# Mutating a minibinder against RanBP2 RanBD1

The target was the RanBD1 domain of the human E3 SUMO-protein ligase RanBP2.

Target sequence: HFEPVVPLPDKIEVKTGEEDEEEFFCNRAKLFRFDVESKEWKERGIGNVKILRHKTSGKIRLLMRREQVLKICANHYISPDMKLTPNAGSDRSFVWHALDYADELPKPEQLAIRFKTPEEAALFKCKFEEAQSILKA

Starting binder: SFSDESEEYKGQREVNRLYARNYLHDVAKKIQKLMKAAKKDKKLYKKLNDIWKKFLSYLNRGEFLELAYALIPEMEGFEEVRKDLKIFIEQDPD

Folding the sequences together gives this model.
Amino acid sequence: HFEPVVPLPDKIEVKTGEEDEEEFFCNRAKLFRFDVESKEWKERGIGNVKILRHKTSGKIRLLMRREQVLKICANHYISPDMKLTPNAGSDRSFVWHALDYADELPKPEQLAIRFKTPEEAALFKCKFEEAQSILKA
Amino acid sequence: SFSDESEEYKGQREVNRLYARNYLHDVAKKIQKLMKAAKKDKKLYKKLNDIWKKFLSYLNRGEFLELAYALIPEMEGFEEVRKDLKIFIEQDPD
């Protein structure tokens, strides 16, 4: 006698808040976070990093989710005082500081991001600085 | 202006959990496919059905990391599913 097969519940539609944001930038990247205790850069995730401007408030944030499970690995507003610094020896990587909310509470972090090509990195920098210019206006 | 609770970050945990559940839902679909392919092998089908019930029990309780850790050894020989569960653990770090 076989027991009846337990049914699989349906997938749930996910509303992320991104529905109310305009996408300034989206590309695949690898994110690192500097671990102060071990003094090492540790990989935080691979996926699409996005720069998003809220349609109503005009606030601009950087949001990144890991590409398969889609868990947030970076989430912070962009501010005019942030600075993208090229990572030494790389034409595809930047380092910056942010008050990041990926762990649900604000945490000051030193972040690094690496793109596949220098062209993708240049576009990211362009859009990041464009966002800063908009916020200064 | 920002509030102490940061309105833009409310619900972030719930979104992460719903995406995690949907990922594991896709893994469950692969196990269903294995069960359908195994229906001529009563012993294998019974084993997969026991795994299925365990999988859904974890999923319905929202115990997603526990699901992955418990099911990886159960899925020896079914490497696509094992790989998917290992990816889940790797991409859901604390």

All structures and binding effects described here were predicted by computer rather than measured.

## Helix 1 and the flanking contacts

The first candidate combined Q12L, V15T, H25R and D92A. Binder Q12 had hydrogen-bonded to target N75 and Y101, V15 touched target T16, H25 lay against target L8, P9 and K11, and D92 formed a salt bridge with target K71. Predicted affinity hardly moved, so the starting binder remained the working design. Both Q12 hydrogen bonds and the salt bridge disappeared, perhaps offset by new contacts, including a hydrogen bond from T15 to the target's K15 backbone.

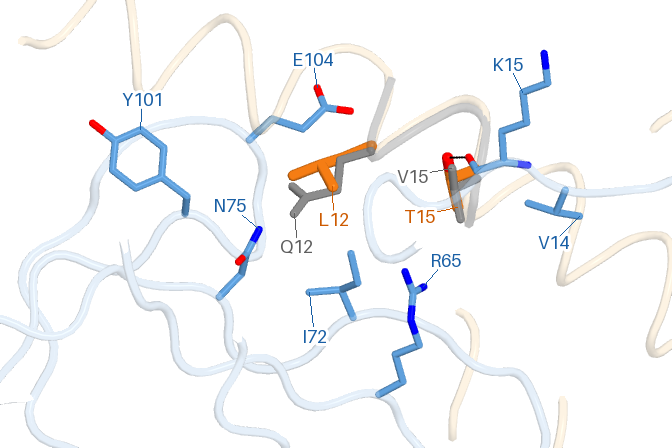
Q12L and V15T near target V14, K15, I72 and N75, with old side chains gray, new ones orange and target residues blue. Only one of the repeated predictions is pictured each time, with dashes for its possible hydrogen bonds; the text follows the consensus of the predictions, so the two can differ.

W52Y changed a helix 2 tryptophan that touched target V5 and L8 and hydrogen-bonded to the target's V6 backbone. Binding was predicted to stay about the same, and the mutation was set aside. Tyrosine rested on target V5 and V6 and kept the bond, suggesting that either aromatic hydrogen-bond donor could serve here.

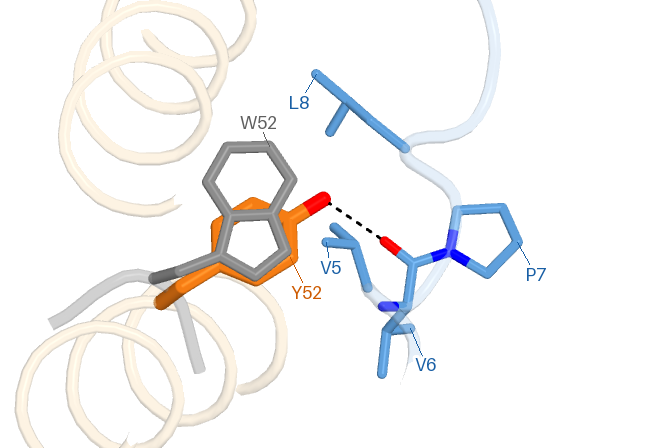
W52Y beside target V5, V6, P7 and L8.

Q91E altered a helix 4 glutamine that hydrogen-bonded to the target loop at R66, Q68 and V69. Predicted affinity increased, and this became the working design. Glutamate kept the bonds involving backbone atoms and traded a hydrogen bond to the target's Q68 side chain for packing. A carboxylate accepts hydrogen bonds well from backbone amides, and the positive charge of target R66 may also have helped.

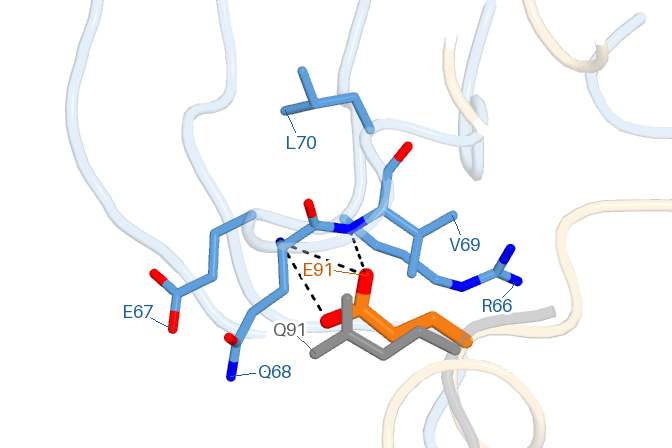
Q91E at the target loop spanning R66 to L70.

## The Y77 strand and the V14–T16 loop

Y9W, A20L, Y23L and W52M came together. Binder Y9 had lain against target N75, H76, Y77 and Y101, hydrogen-bonding to the Y77 backbone. A20 grazed target V69, Y23 covered target Q68 and V69, and W52 engaged target V6 and L8. Predicted affinity fell sharply. W9 reached target R61 and both leucines touched target V69, but the bonds to the target's Y77 and V6 backbones were gone. Those losses may have mattered, though no single mutation could be blamed.

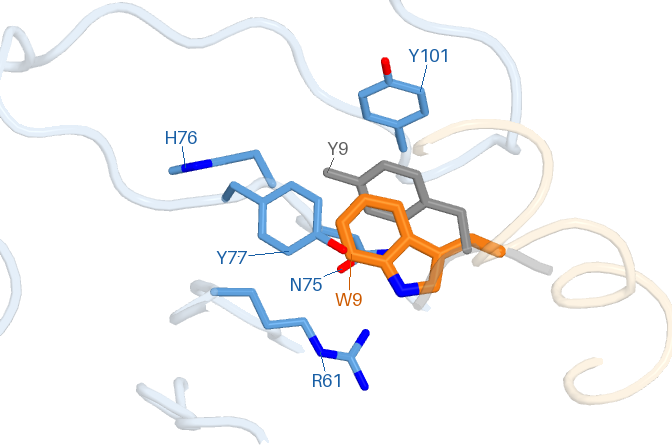
Y9W among target R61, N75, H76, Y77 and Y101.

Y9F alone removed the hydroxyl from the binder tyrosine that bonded to the target's Y77 backbone. The predicted effect on binding was negligible, and the working design stayed. Phenylalanine packed against target R61, N75, Y77 and Y101, so the ring probably mattered more than the hydrogen bond.

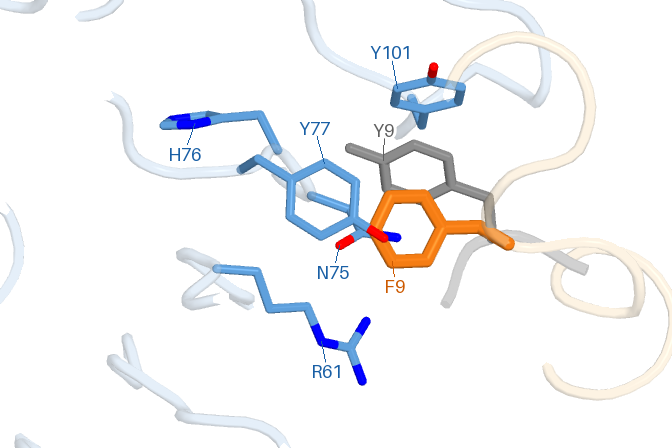
Y9F with target R61, N75, Y77 and Y101.

V15D put a charge where the helix 1 valine had touched target T16. This was predicted to weaken binding greatly. Aspartate still met that threonine, but binder Y9 lost its contacts with target N75 and Y77. The cost of partly burying a carboxylate may have shifted the binder's seating.

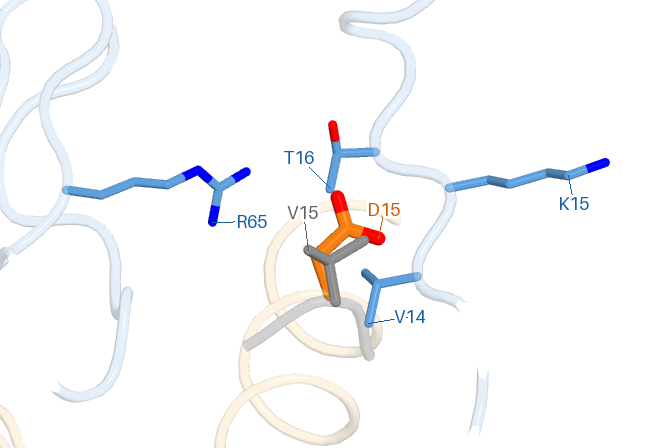
V15D near target V14, K15, T16 and R65.

Another candidate joined Y9F, H25Y, W52Y and P93G. Binder Y9 had sat by target Y77, H25 and W52 lined the target stretch from V6 to K11, and the P93 backbone bonded to target K71. A large decrease in predicted affinity followed. All three new rings found packing partners, while G93 made no lasting contact. Since Y9F and W52Y had each been neutral alone, suspicion fell on H25Y, the flexible glycine or the combination.

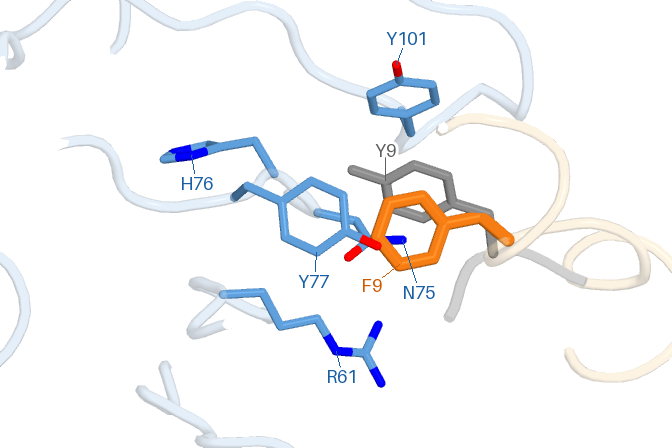
Y9F against target N75, H76, Y77 and Y101.

E5R, Y19L, N22E and Y45L were tested as a group. Binder E5 had contacted target Y77, and Y19 spanned target V14, T16, R65 and L70. N22 engaged target K11 and I12, while Y45 only brushed target V5. Predicted affinity decreased slightly. R5 and L45 made little or no contact, and L19 reached only target V14 and L70. A new salt bridge from E22 to target K11 may have partly made up for the missing ring.

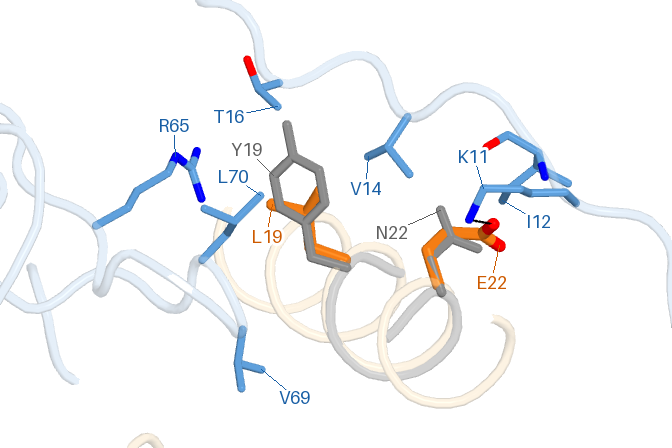
Y19L and N22E with target K11, I12, V14, T16, R65 and L70.

Next came E5I, Y19I, D26E and K53E. Binder E5 and Y19 had the contacts just described, while D26 and K53 formed salt bridges with target K11 and E3, respectively. The set was predicted to weaken binding severely. I5 packed against target Y77 and Y101 and E26 kept its bridge, but I19 only skimmed the tyrosine's former partners and E53 lost the pairing with target E3. Poor filling and charge reversal were both plausible causes.

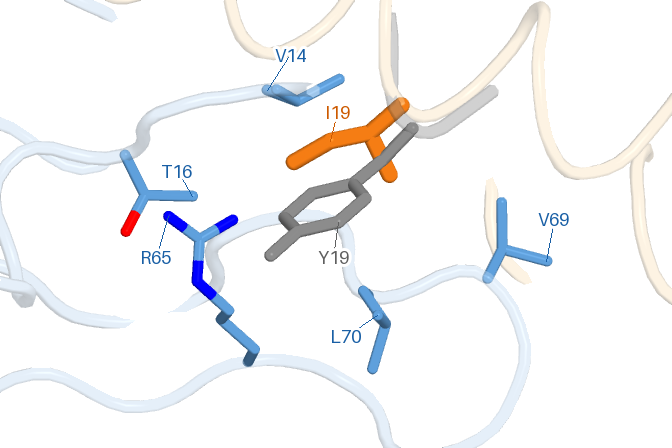
Y19I facing target V14, T16, R65, V69 and L70.

Y9F, H25Y and W52Y then returned alongside L18Q. Binder L18 had touched target I12 and V14, Y9 lay by target Y77, and H25 and W52 shared target L8. Predicted affinity rose slightly, and all four mutations entered the working design. Q18 kept the leucine's partners, F9 added target R61, and Y25 and Y52 both touched target L8. Binder Q32 and Y45 also picked up contacts along the target's N-terminal stretch, so broader coverage there may have helped. The earlier candidate with these same rings had fared far worse with P93G instead of L18Q.

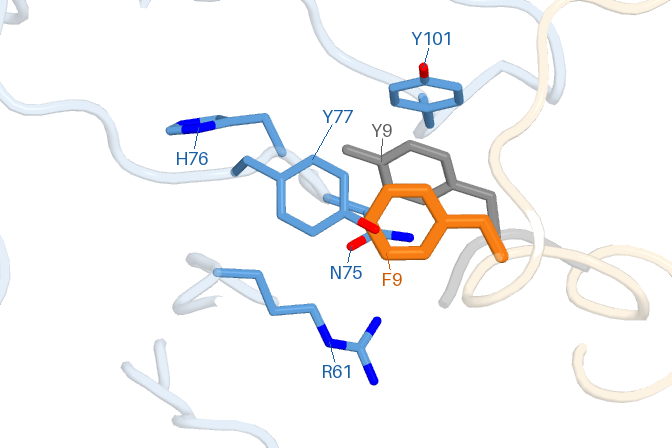
Y9F surrounded by target R61, N75, H76, Y77 and Y101.

V15T was tried alone, replacing the valine against target T16 with a polar side chain of similar shape. Predicted affinity dropped steeply. Threonine bonded to the target's K15 backbone but lost the T16 packing, and distant contacts with target V5, L8 and Q68 also went. In this background, the small swap seemed to disturb the wider fit.

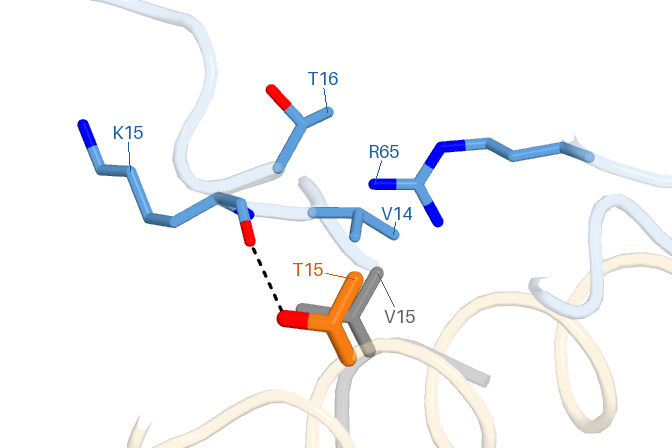
V15T beside target V14, K15, T16 and R65.

## Around target I72 and I12

E7D, Q12D, V15T and L59F formed the next candidate. Binder E7 had no stable partner, Q12 contacted target I72, N75 and Y101, V15 met target T16, and L59 grazed target P9. Predicted binding was essentially unchanged, so the set was not adopted. D12 held on to target I72 and N75 but lost the Y101 bond, while D7 stayed free and F59 made only glancing contact. T15 now had both the target K15 bond and the T16 packing, which may explain why it was tolerated.

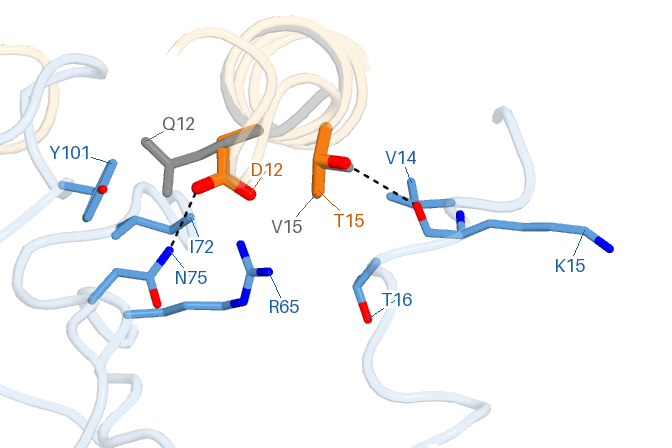
Q12D and V15T near target K15, T16, I72, N75 and Y101.

A related candidate used Q12D, V15T and L59F with P93G, leaving E7 alone. The first three sites began with the same contacts as before, and P93 rested against target R66. This combination was predicted to strengthen binding and became the working design. F59 settled against target L8, D12 kept target I72 and N75, and T15 touched target T16. G93 had no steady partner, and binder D92 exchanged its salt bridge to target K71 for a backbone hydrogen bond. Better hydrophobic packing or a freer tail may have helped, but P93G had also appeared in a large predicted loss, so its value probably depended on context.

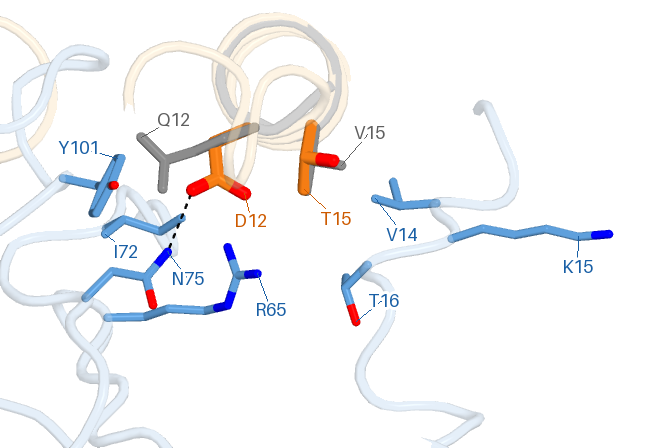
Q12D and V15T with target V14, T16, R65, I72 and N75.

R13K, R21Y, N22W and K53Y followed. Binder R13 had touched target E104, R21 and N22 bonded to the target backbone at D10 and I12, and K53 paired with target E3. There was a small decrease in predicted affinity. K13 kept its partner, Y21 barely reached target P9, and W22 packed against target D10 through I12 without a hydrogen bond. Y53 swapped the salt bridge for a bond to the target's P4 backbone. The aromatic contacts apparently did not quite repay the lost polar ones.

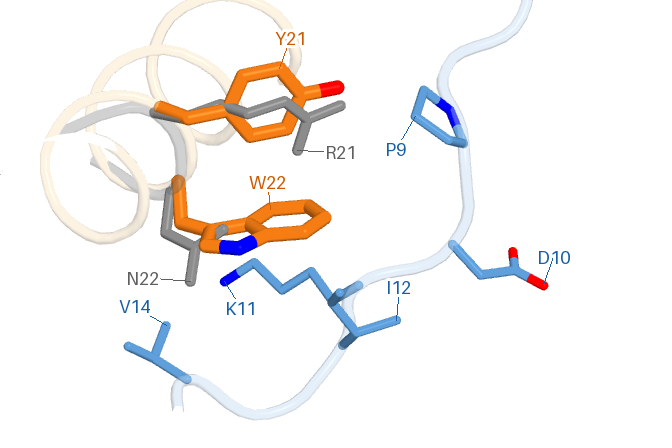
N22W and R21Y along target P9, D10, K11 and I12.

Q18L restored the original leucine where glutamine touched target I12 and V14. Predicted affinity held steady, and the working design kept Q18. Leucine met the same partners, suggesting that either side chain offered enough nonpolar surface.

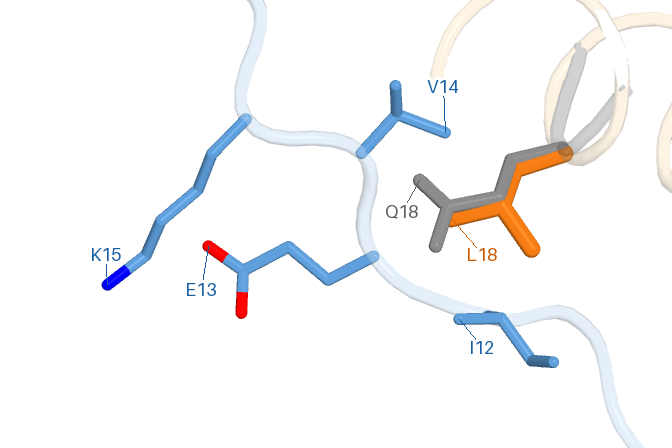
Q18L next to target I12, E13, V14 and K15.

## Helix 4 and the R66–K71 loop

Q18F, Y19V, L56I and E91W were introduced together. Binder Q18 had touched target I12 and V14, Y19 bridged target V14, T16, R65 and L70, L56 met target V6, and E91 bonded to the target's R66–V69 segment. Predicted affinity decreased greatly. The binder could not be placed reliably, leaving no contacts to interpret. Shrinking Y19 and replacing the E91 carboxylate with a bulky ring were reasonable suspects.

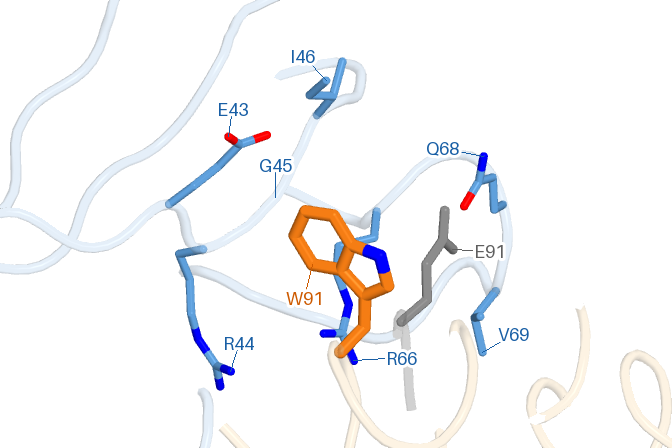
E91W with target R44, R66, Q68 and V69.

The reversions F9Y, Q18L and E91Q were combined with D92A. Binder F9 had packed against target R61, N75, Y77 and Y101, Q18 against target I12 and V14, and E91 and D92 engaged the target's R66–K71 loop. The mutations were predicted to weaken binding. Y9 lost target R61, but the other three sites kept their contacts, which therefore explained little. Removing two negative charges near target R66 and K71 was a likely cause, consistent with the earlier Q91E result.

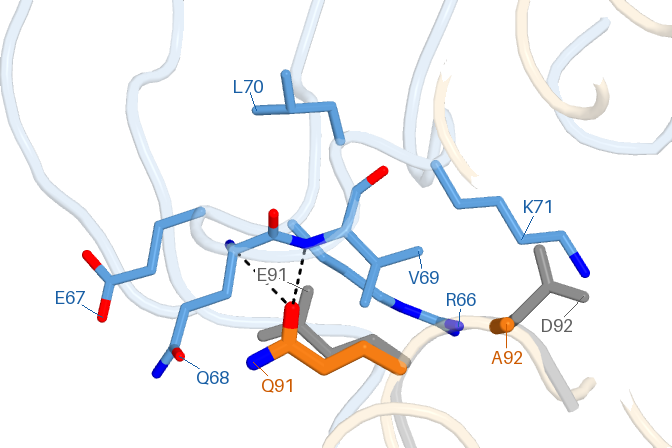
E91Q and D92A at the target loop from R66 to K71.

E8D, Q18L, M75L and D92Y made up another candidate. Binder E8 had contacted target Y77 and Y101, Q18 touched target I12 and V14, M75 had no regular target partner, and the D92 backbone bonded to target K71. Predicted affinity was much lower. D8 gained a salt bridge to target K59 and Y92 packed against target V69 and K71, while contacts at positions 18 and 75 were unchanged. However, binder Y23 and I87 both lost target Q68. The tyrosine may have displaced that loop, or M75L may have altered the binder's own packing.

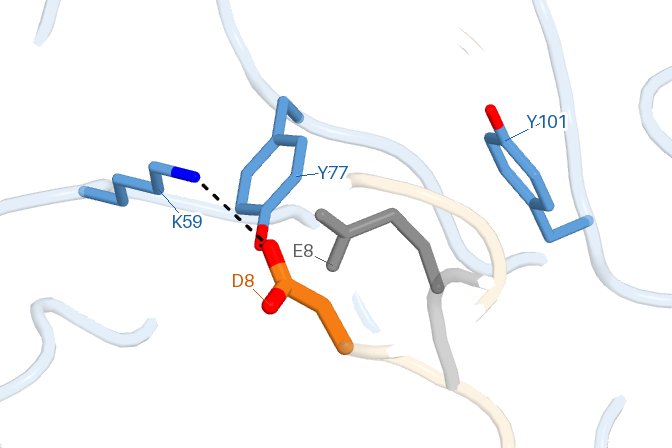
E8D near target K59, Y77 and Y101.

## What this target wants from a binder

The best design carried Y9F, Q12D, V15T, L18Q, H25Y, W52Y, L59F, Q91E and P93G. Its predicted affinity was far above that of the starting binder, and its interface was modelled with confidence.

Best design: SFSDESEEFKGDRETNRQYARNYLYDVAKKIQKLMKAAKKDKKLYKKLNDIYKKFLSYFNRGEFLELAYALIPEMEGFEEVRKDLKIFIEEDGD

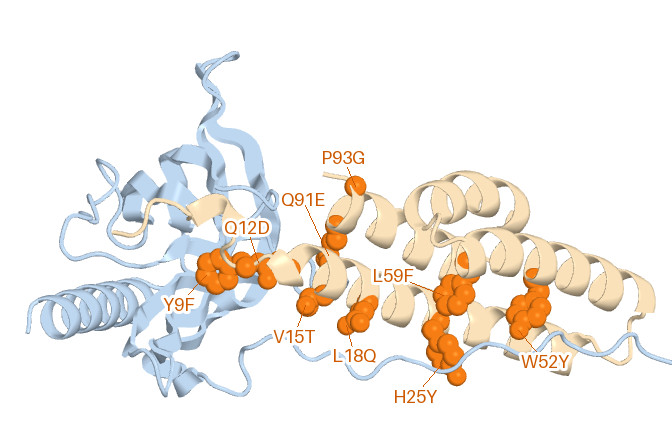
The whole complex, with the target pale blue, the binder pale orange and side chains that differ from the start as orange spheres.

The predictions favored aromatic packing spread along the interface. In the best design, binder F9 lay by target Y77 and Y101, Y19 bridged target V14, T16, R65 and L70, and Y23 and F88 covered target V69. Binder Y25, Y52 and F59 lined the target's largely hydrophobic N-terminal stretch. Position 9 accepted phenylalanine or tyrosine, position 52 tryptophan or tyrosine, and position 18 leucine or glutamine.

Among polar contacts, the clearest predicted preference was for glutamate at binder position 91, near target R66, the only gain isolated to one mutation. The favored designs also kept hydrogen bonds from binder N16, R21 and N22 to the target backbone, and salt bridges from binder D26 and K53 to target K11 and E3.

The predictions argued against aspartate at binder position 15 and tolerated threonine there only alongside other mutations. Less certainly, because the changes came in groups, they disfavored smaller aliphatic residues at 19, loss of the positive charge at 53, and bulky aromatics at 91 or 92.